# Designing a minibinder for an antitoxin SocA-like Panacea domain-containing protein

The target is an antitoxin SocA-like Panacea domain-containing protein from an Armatimonadota bacterium.

Target sequence: MDRLQKITVLTRLVERLKAHESWCGETHIQKATLFLQELFEVPTDFEFILYKHGPFSFDLRDELVAMRADMVLEMFPTDPYGSSWRITENATRIQSFHKQTLAKYGEAIEFVARKTGGKNVGELERLATALWVTRREKKFSTDEERAERIHQLKPHVSVEAALGALAQLQEIERDARCLSATGSSSVG

Starting binder sequence: SERRRRRAIRAALRKAKKNKEVQDILFVAYLENEDYDEVYEKKKGEFTEEQKKIYREAIEEAKKYQ

Modelled complex:
């Protein structure tokens, strides 16, 4: 996926997160993009690592900063809640040349925006950490093992809350499989 | 400089405000760091005469910042 295609996907994601009443801070965009890549194999190719607040991508952060500098996104710094992002009119200019990209990934973007948009930062951190442990840490194979690992990574998250996040993740994964099975969205 | 480039594209987009397609082409050229005259030569066959005029006026405006 070239850079303009990535911008098209990211700007549509920001748009749809806002439509689902997301604060649309960096945490929301980071975690939603992780879900796009893991659930739907959207080839945005941002590299995620475990960081202070769960999975995080520095090259995605760099792209957000670059898009702001290029007047594609606006960012409003807000204390104490952090920055909130929105698209500009320039995002629509890029999107107008990428209707095939929007047709290909639009349903995946809508799904992820709907599932993540109404969640607060703590909920998203737990869900994204659950996704990471499930998909990237293959030595854990039961919910109990994964919940304990989530608690290790985030000591303020009880094992019970971690089990809850894993259950929510499993529901999201089932719904994503159903969406793909009905012939919508394709792998790039 | 990047500051001058940003000022130039903002001025070009204001000049082309009557034509969305010309604005879209200009902004994509800006993002790709392309020469606006070279983009014109590639795209002019797809432009109406009015779009050719708007585009040329917009890039002349942009050149004032270089």
């Amino acid at each position: 996926m070239d850079r303009l295609q990535k911008i098209t996907v990211l700007t549509r994601l920001v748009e749809r997160l806002k439509a689902h009443e997301s604060w649309c801070g960096e945490t929301h965009i980071q975690k939603a993009t992780l879900f796009l890549q893991e659930l739907f194999e959207v080839p945005t190719d941002f590299e995620f690592i475990l960081y202070k607040h769960g999975p995080f991508s520095f090259d995605l952060r760099d792209e957000l900063v670059a898009m702001r500098a290029d007047m594609v996104l606006e960012m409003f710094p807000t204390d104490p809640y952090g920055s909130s992002w929105r698209i500009t009119e320039n995002a629509t200019r890029i999107q107008s040349f990428h209707k095939q990209t929007l047709a290909k990934y639009g349903e995946a973007i809508e799904f992820v925006a709907r599932k993540t948009g109404g969640k607060n930062v703590g909920e998203l951190e737990r869900l994204a950490t659950a996704l990471w442990v499930t998909r990237r840490e293959k030595k854990f194979s039961t919910d109990e093992e994964r919940a304990e690992r989530i608690h290790q990574l985030k000591p303020h998250v009880s094992v019970e809350a971690a089990l809850g996040a894993l259950a929510q993740l499993q529901e999201i994964e089932r719904d994503a499989r159903c969406l793909s099975a009905t012939g919508s969205s394709s792998v790039g | 400089s990047e500051r001058r480039r940003r000022r130039a594209i903002r001025a070009a987009l204001r000049k082309a405000k009557k034509n969305k397609e010309v604005q879209d082409i200009l902004f994509v050229a800006y993002l790709e760091n392309e020469d606006y005259d070279e983009v014109y030569e590639k795209k002019k066959g797809e432009f109406t005469e009015e779009q050719k005029k708007i585009y040329r006026e917009a890039i002349e405006e942009a050149k004032k910042y270089q």

All structures and binding outcomes here are computed predictions, and none comes from a measurement.

## Candidate 1: D24N

If the D24N variant were made, would it be expected to lose its grip on the target?

Result: No, its predicted grip tightens.

Asp24, on the binder's second helix, lies against the target's Arg93 and Phe97, forms a salt bridge with Arg93 and hydrogen-bonds to the target's Ser96. Asn24 gives up the salt bridge and keeps the rest. A neutral amide may be easier than a carboxylate to shield from water beside an aromatic ring, though the contacts alone do not explain the gain. This design becomes the incumbent, the best so far and the base for further swaps.

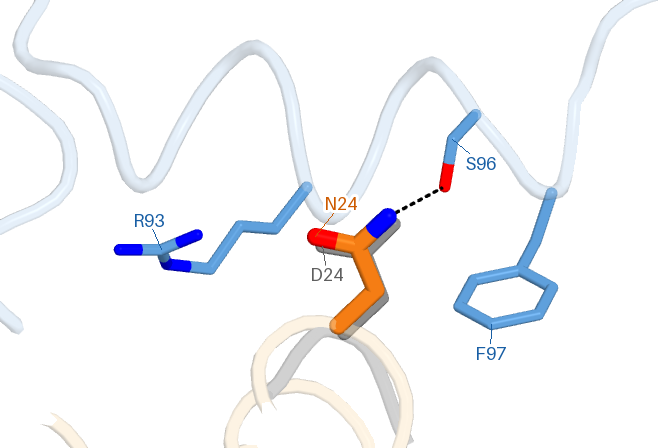
D24N beside the target's Arg93, Ser96 and Phe97, with the old side chain in gray, the new one in orange and target residues in blue. Only one of the repeated predictions is pictured each time, with dashes for its possible hydrogen bonds; the text counts only contacts that most of the models share.

## Candidate 2: K20S/E32A

Does K20S/E32A weaken predicted binding?

Result: Yes, it does.

Both positions are on the binder's second helix. In the incumbent, Lys20 makes a salt bridge with the target's Glu89, and Glu32 rests against the target's Leu4. Neither Ser20 nor Ala32 keeps a lasting contact, probably because they are too short to reach. Either loss could account for the decline, and both swaps are dropped.

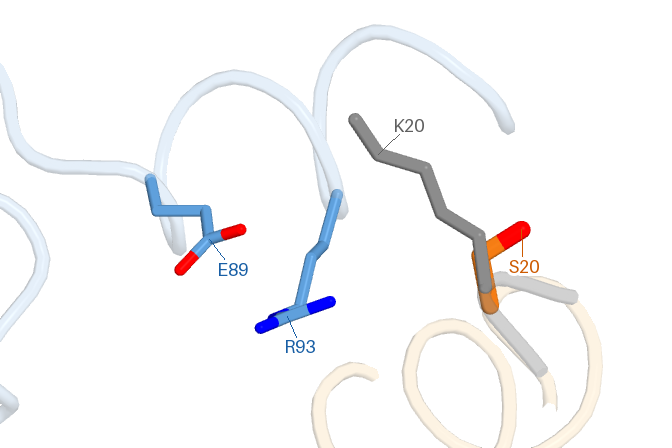
K20S with the target's Glu89 and Arg93.

## Candidate 3: F27Y

Is the F27Y variant predicted to be a stronger binder than the incumbent?

Result: No, it is modelled as much weaker.

The binder's Phe27, in the second helix, nestles among the target's Val72, Asn90, Arg93 and Ile94. Tyr27 gains a hydrogen bond to the backbone of the target's Asp70 and still meets Asn90 and Ile94, but it leaves Val72 and Arg93. Other packing goes too: the binder's Gln23 against Arg93, Ile25 against the target's Phe97, and Leu31 against Val72.

Accommodating the hydroxyl seems to shift the helix, at a cost that the new hydrogen bond cannot repay. Phe27 stays.

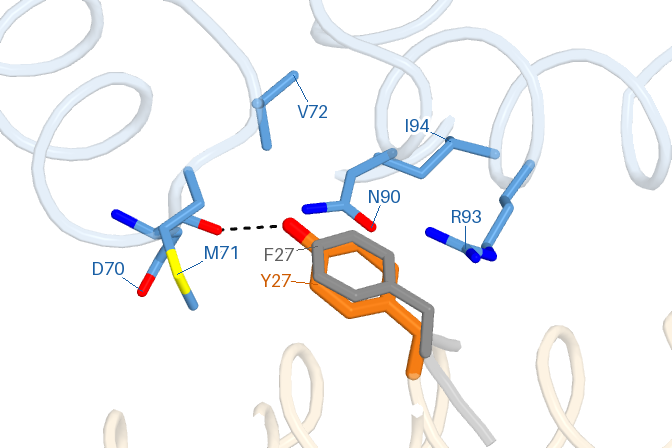
F27Y among the target's Asp70, Met71, Val72, Asn90, Arg93 and Ile94.

## Candidate 4: N24L/L31F

What is the computed verdict on N24L/L31F?

Result: Strongly detrimental.

In the incumbent, the binder's Asn24 hydrogen-bonds to the target's Ser96. Two turns along the helix, Leu31 fits against the target's Leu4, Asp70, Val72 and Ile94. The variant cannot be placed reliably on the target, so its contacts are unknown. A leucine side chain cannot make the hydrogen bond, and a phenyl ring may crowd the space around position 31, but the two effects cannot be separated. Neither swap is kept.

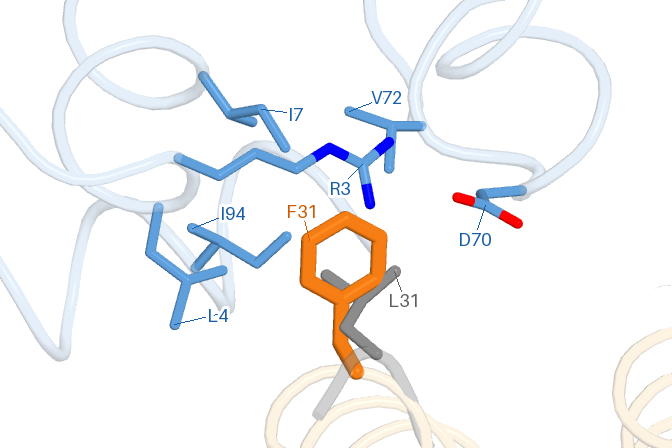
L31F with the target's Arg3, Leu4, Ile7, Asp70, Val72 and Ile94.

## Candidate 5: I9R

Hypothetically, would I9R make this binder worse or better at binding the target?

Result: Much worse, according to the prediction.

Ile9, on the binder's first helix, only grazes the target's Met71, yet with Arg9 no trustworthy binding arrangement emerges. So small a contact hardly explains this. Isoleucine may help hold the binder's own helices together, a job for which a long, charged side chain is poorly suited. The incumbent keeps Ile9.

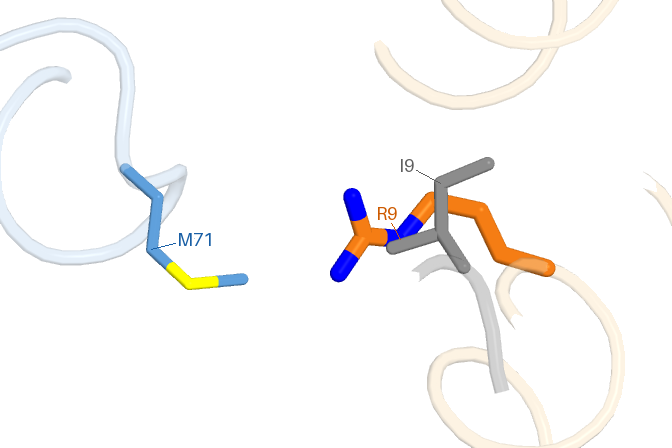
I9R near the target's Met71.

## Candidate 6: K20V/F27L

Would a binder carrying K20V/F27L be expected to lose its hold on the target?

Result: Yes, its modelled hold loosens greatly.

Valine at binder position 20 has no charge to pair with the target's Glu89, as lysine does. Leucine at position 27 is still hydrophobic, but it lacks the broad, flat face that Phe27 presents to the target's Val72, Asn90, Arg93 and Ile94. The way this variant would dock is uncertain. Candidate 3 makes position 27 a plausible culprit, although valine is also a poorer helix former than lysine. Both swaps are discarded.

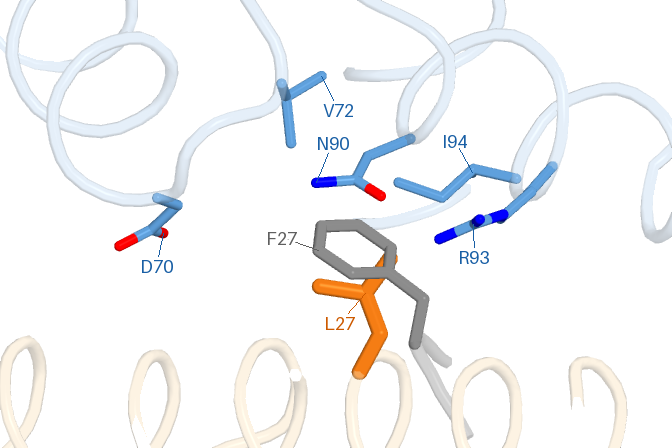
F27L with the target's Asp70, Val72, Asn90, Arg93 and Ile94.

## Candidate 7: Q23M

Does Q23M weaken binding in the model?

Result: Yes, severely.

Gln23, on the binder's second helix, both lies along the target's Arg93 and hydrogen-bonds to it. Methionine has a similar reach, but its sulfur is a poor substitute for an amide oxygen as an acceptor. The variant yields no dependable complex. Since this swap comes alone, it suggests that the polar tip matters and that length is not enough. Gln23 remains.

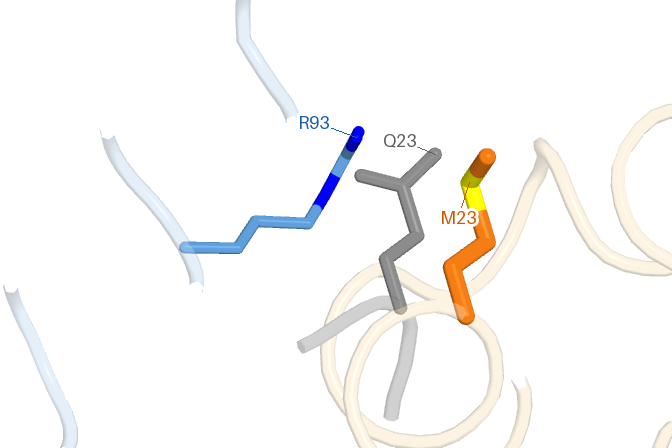
Q23M next to the target's Arg93.

## Candidate 8: F27I/L31I

Is F27I/L31I expected to bind more strongly than the incumbent?

Result: No, its predicted binding is far weaker.

The binder's Phe27 and Leu31 sit a helical turn apart and share the target's Val72 and Ile94. With isoleucine at both, the binder finds no convincing position on the target. Isoleucine branches close to the backbone, so it fills space differently and is less comfortable in a helix than leucine. This patch appears to need a particular shape as well as hydrophobicity, though neither swap can be blamed individually. The incumbent stands.

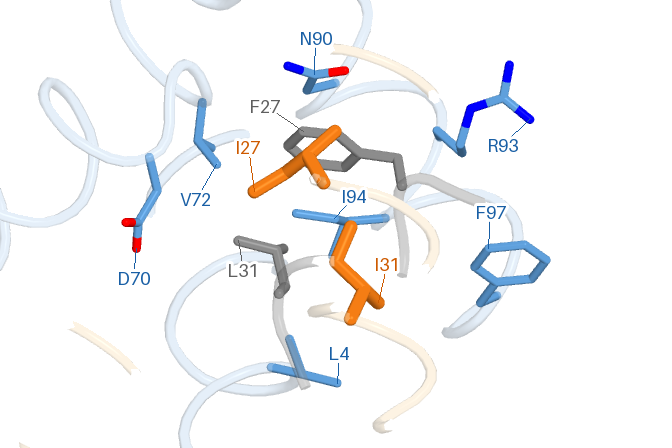
F27I/L31I with the target's Leu4, Asp70, Val72, Asn90, Arg93, Ile94 and Phe97.

## Candidate 9: Y30N

What verdict does the prediction give on Y30N?

Result: Highly detrimental.

From the binder's second helix, Tyr30 hydrogen-bonds to the target's Asp70 and leans on both Asp70 and Met71, where a target helix gives way to a loop. With Asn30, the modelled complex is too uncertain to read. Asparagine can form hydrogen bonds, but it probably lacks the reach and surface to do both of tyrosine's jobs. Tyr30 is retained.

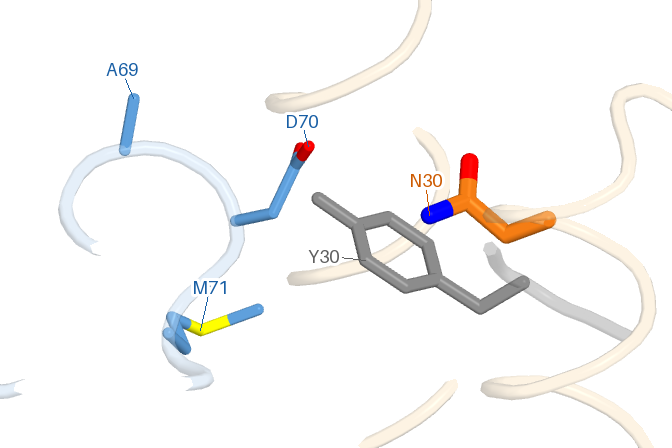
Y30N beside the target's Ala69, Asp70 and Met71.

## Candidate 10: L13I/Y30K

In principle, would L13I/Y30K leave the binder worse or better at engaging the target?

Result: Far worse, as computed.

Leu13, on the binder's first helix, just brushes the target's Asn90 and Arg93, and isoleucine changes its branching. Lysine at binder position 30 could conceivably pair with the target's Asp70, but it has no ring to lay against Met71. No reliable docking results. The outcome agrees with Candidate 9 in pointing to a need for tyrosine, although L13I may contribute. Neither swap is carried forward.

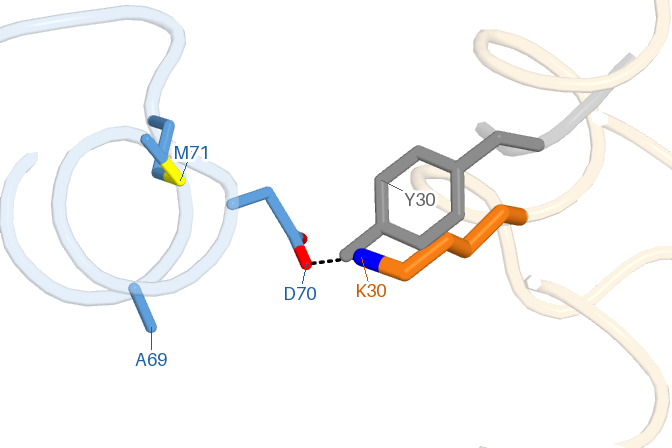
Y30K beside the target's Ala69, Asp70 and Met71.

## Candidate 11: E2R/R10E

If the E2R/R10E variant were made, would its predicted grip slacken?

Result: No, it is predicted to tighten greatly.

These swaps reverse two charges on the binder's first helix. Position 2 has no persistent target contact as either glutamate or arginine, and Glu10 rests on the target's Met71 just as Arg10 does. The visible gain lies elsewhere: the binder's Asn24 now hydrogen-bonds to the target's Arg93 as well as Ser96.

The local contacts do not explain so large a change. Rearranging charges along this arginine-rich helix may steady it or alter how the binder sits, but neither swap can take the credit alone. Both join D24N in the new incumbent.

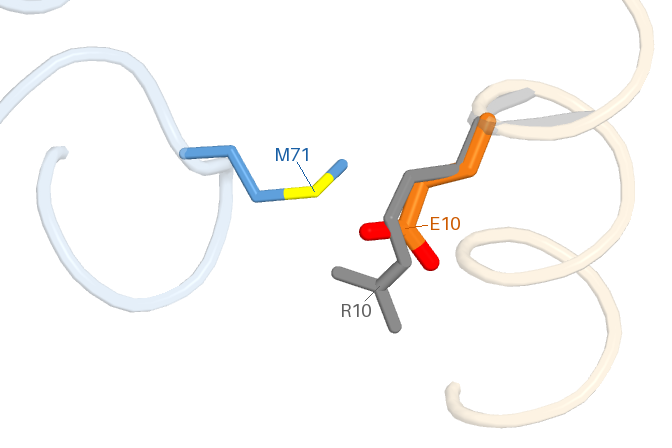
R10E against the target's Met71.

## Candidate 12: V28I/E32A

Is binding predicted to weaken with V28I/E32A?

Result: Yes, it is.

Val28, on the binder's second helix, touches the target's Phe97, and the larger Ile28 also reaches the target's Ile94. Meanwhile, Ala32 loses the contact that Glu32 makes with the target's Leu4. E32A is shared with Candidate 2, which also declines, so a long side chain here may be useful. It is never tested alone, however, and Ile28 could be a poorer fit despite its added contact. The incumbent is unchanged.

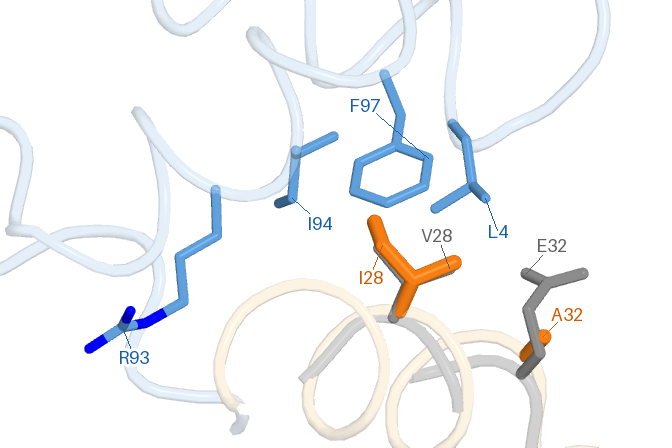
V28I/E32A with the target's Leu4, Arg93, Ile94 and Phe97.

## Candidate 13: N24Q/F27Y

Does the N24Q/F27Y variant come out as a stronger binder than the incumbent in the model?

Result: No, it is predicted to be far weaker.

The binder's Asn24 hydrogen-bonds to the target's Arg93 and Ser96. Glutamine keeps the amide but adds a carbon to the chain, which could put it out of register. Tyr27 again adds a hydroxyl to the ring beside the target's Val72 and Ile94. The variant has no credible placement on the target. F27Y is very damaging by itself in Candidate 3, so little can be concluded about Gln24. Both swaps are set aside.

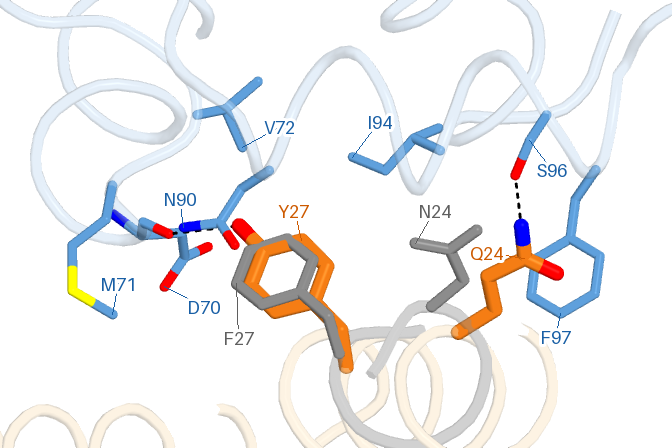
N24Q/F27Y with the target's Asp70, Met71, Val72, Asn90, Ile94, Ser96 and Phe97.

## Candidate 14: E10L/V28A

What is the modelled verdict on E10L/V28A?

Result: Detrimental.

The binder's Leu10 still meets the target's Met71, and its Ala28 still meets the target's Phe97, so the contact partners offer no explanation. Alanine presumably covers less of the aromatic ring than valine does, and leucine may be less suited than a polar residue to its place among charged neighbors on the first helix. Either could matter. Glu10 and Val28 stay.

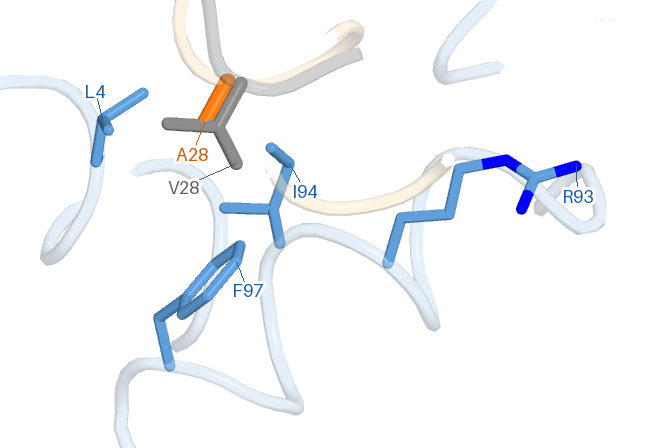
V28A with the target's Leu4, Arg93, Ile94 and Phe97.

## Candidate 15: E10Q/K20R

Hypothetically, would E10Q/K20R make the binder worse or better at holding the target?

Result: Neither, as predicted binding is about the same.

The binder's Gln10 keeps the contact with the target's Met71. In this incumbent, Lys20 only skims the target's Glu89 and Arg93. Arg20 lies against Glu89 and forms a salt bridge with it, but also brings its positive charge close to Arg93, so attraction and repulsion may cancel. A negative charge at position 10 does not appear essential, unless Arg20 is masking its loss. The incumbent is kept.

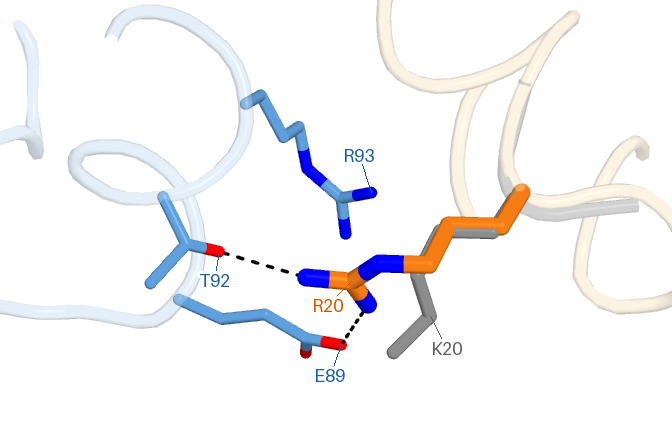
K20R with the target's Glu89, Thr92 and Arg93.

## Which design comes out on top?

The best is Candidate 11, which carries E2R/R10E/D24N. It is predicted to bind far better than the starting design, and its interface is modelled with confidence.

Final binder sequence: SRRRRRRAIEAALRKAKKNKEVQNILFVAYLENEDYDEVYEKKKGEFTEEQKKIYREAIEEAKKYQ

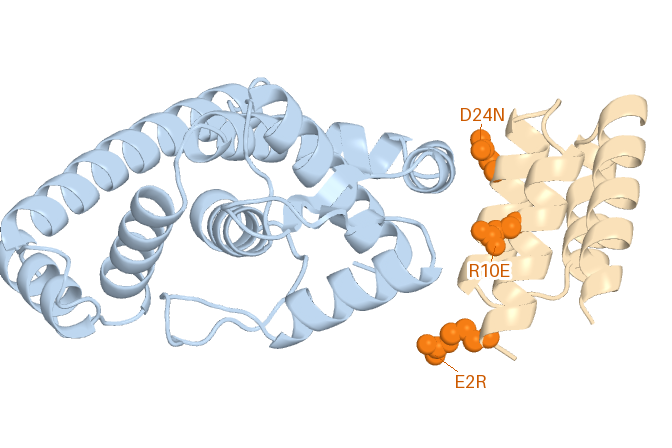
The final complex, with the target in pale blue, the binder in pale orange and the side chains that differ from the start as orange spheres.

## What does this target want from a binder?

The predictions favor a binder whose second helix lays closely fitting nonpolar side chains across the target's Val72, Ile94 and Phe97. Phe27 and Leu31 cover the first two, while Ile25 and Val28 meet the third. Every candidate that replaces Phe27 fares much worse, even with tyrosine alone. The case for Leu31 and Val28 rests on paired swaps and is less certain.

Around that patch, the predictions favor well-placed hydrogen bonds: binder Gln23 to the target's Arg93, a neutral Asn24 to Arg93 and Ser96, and Tyr30 to Asp70, with its ring against Met71. A long side chain such as Glu32 seems worth keeping beside the target's Leu4. On the first helix, Arg6 and Glu10 rest on Met71, and Arg2 with Glu10 is favored as a pair.

The predictions argue against removing the amide at position 23, losing the ring at 27 or 30, and putting arginine in place of Ile9. They also caution against judging a swap by one contact, since a design here can improve while losing a salt bridge and decline sharply while gaining a hydrogen bond.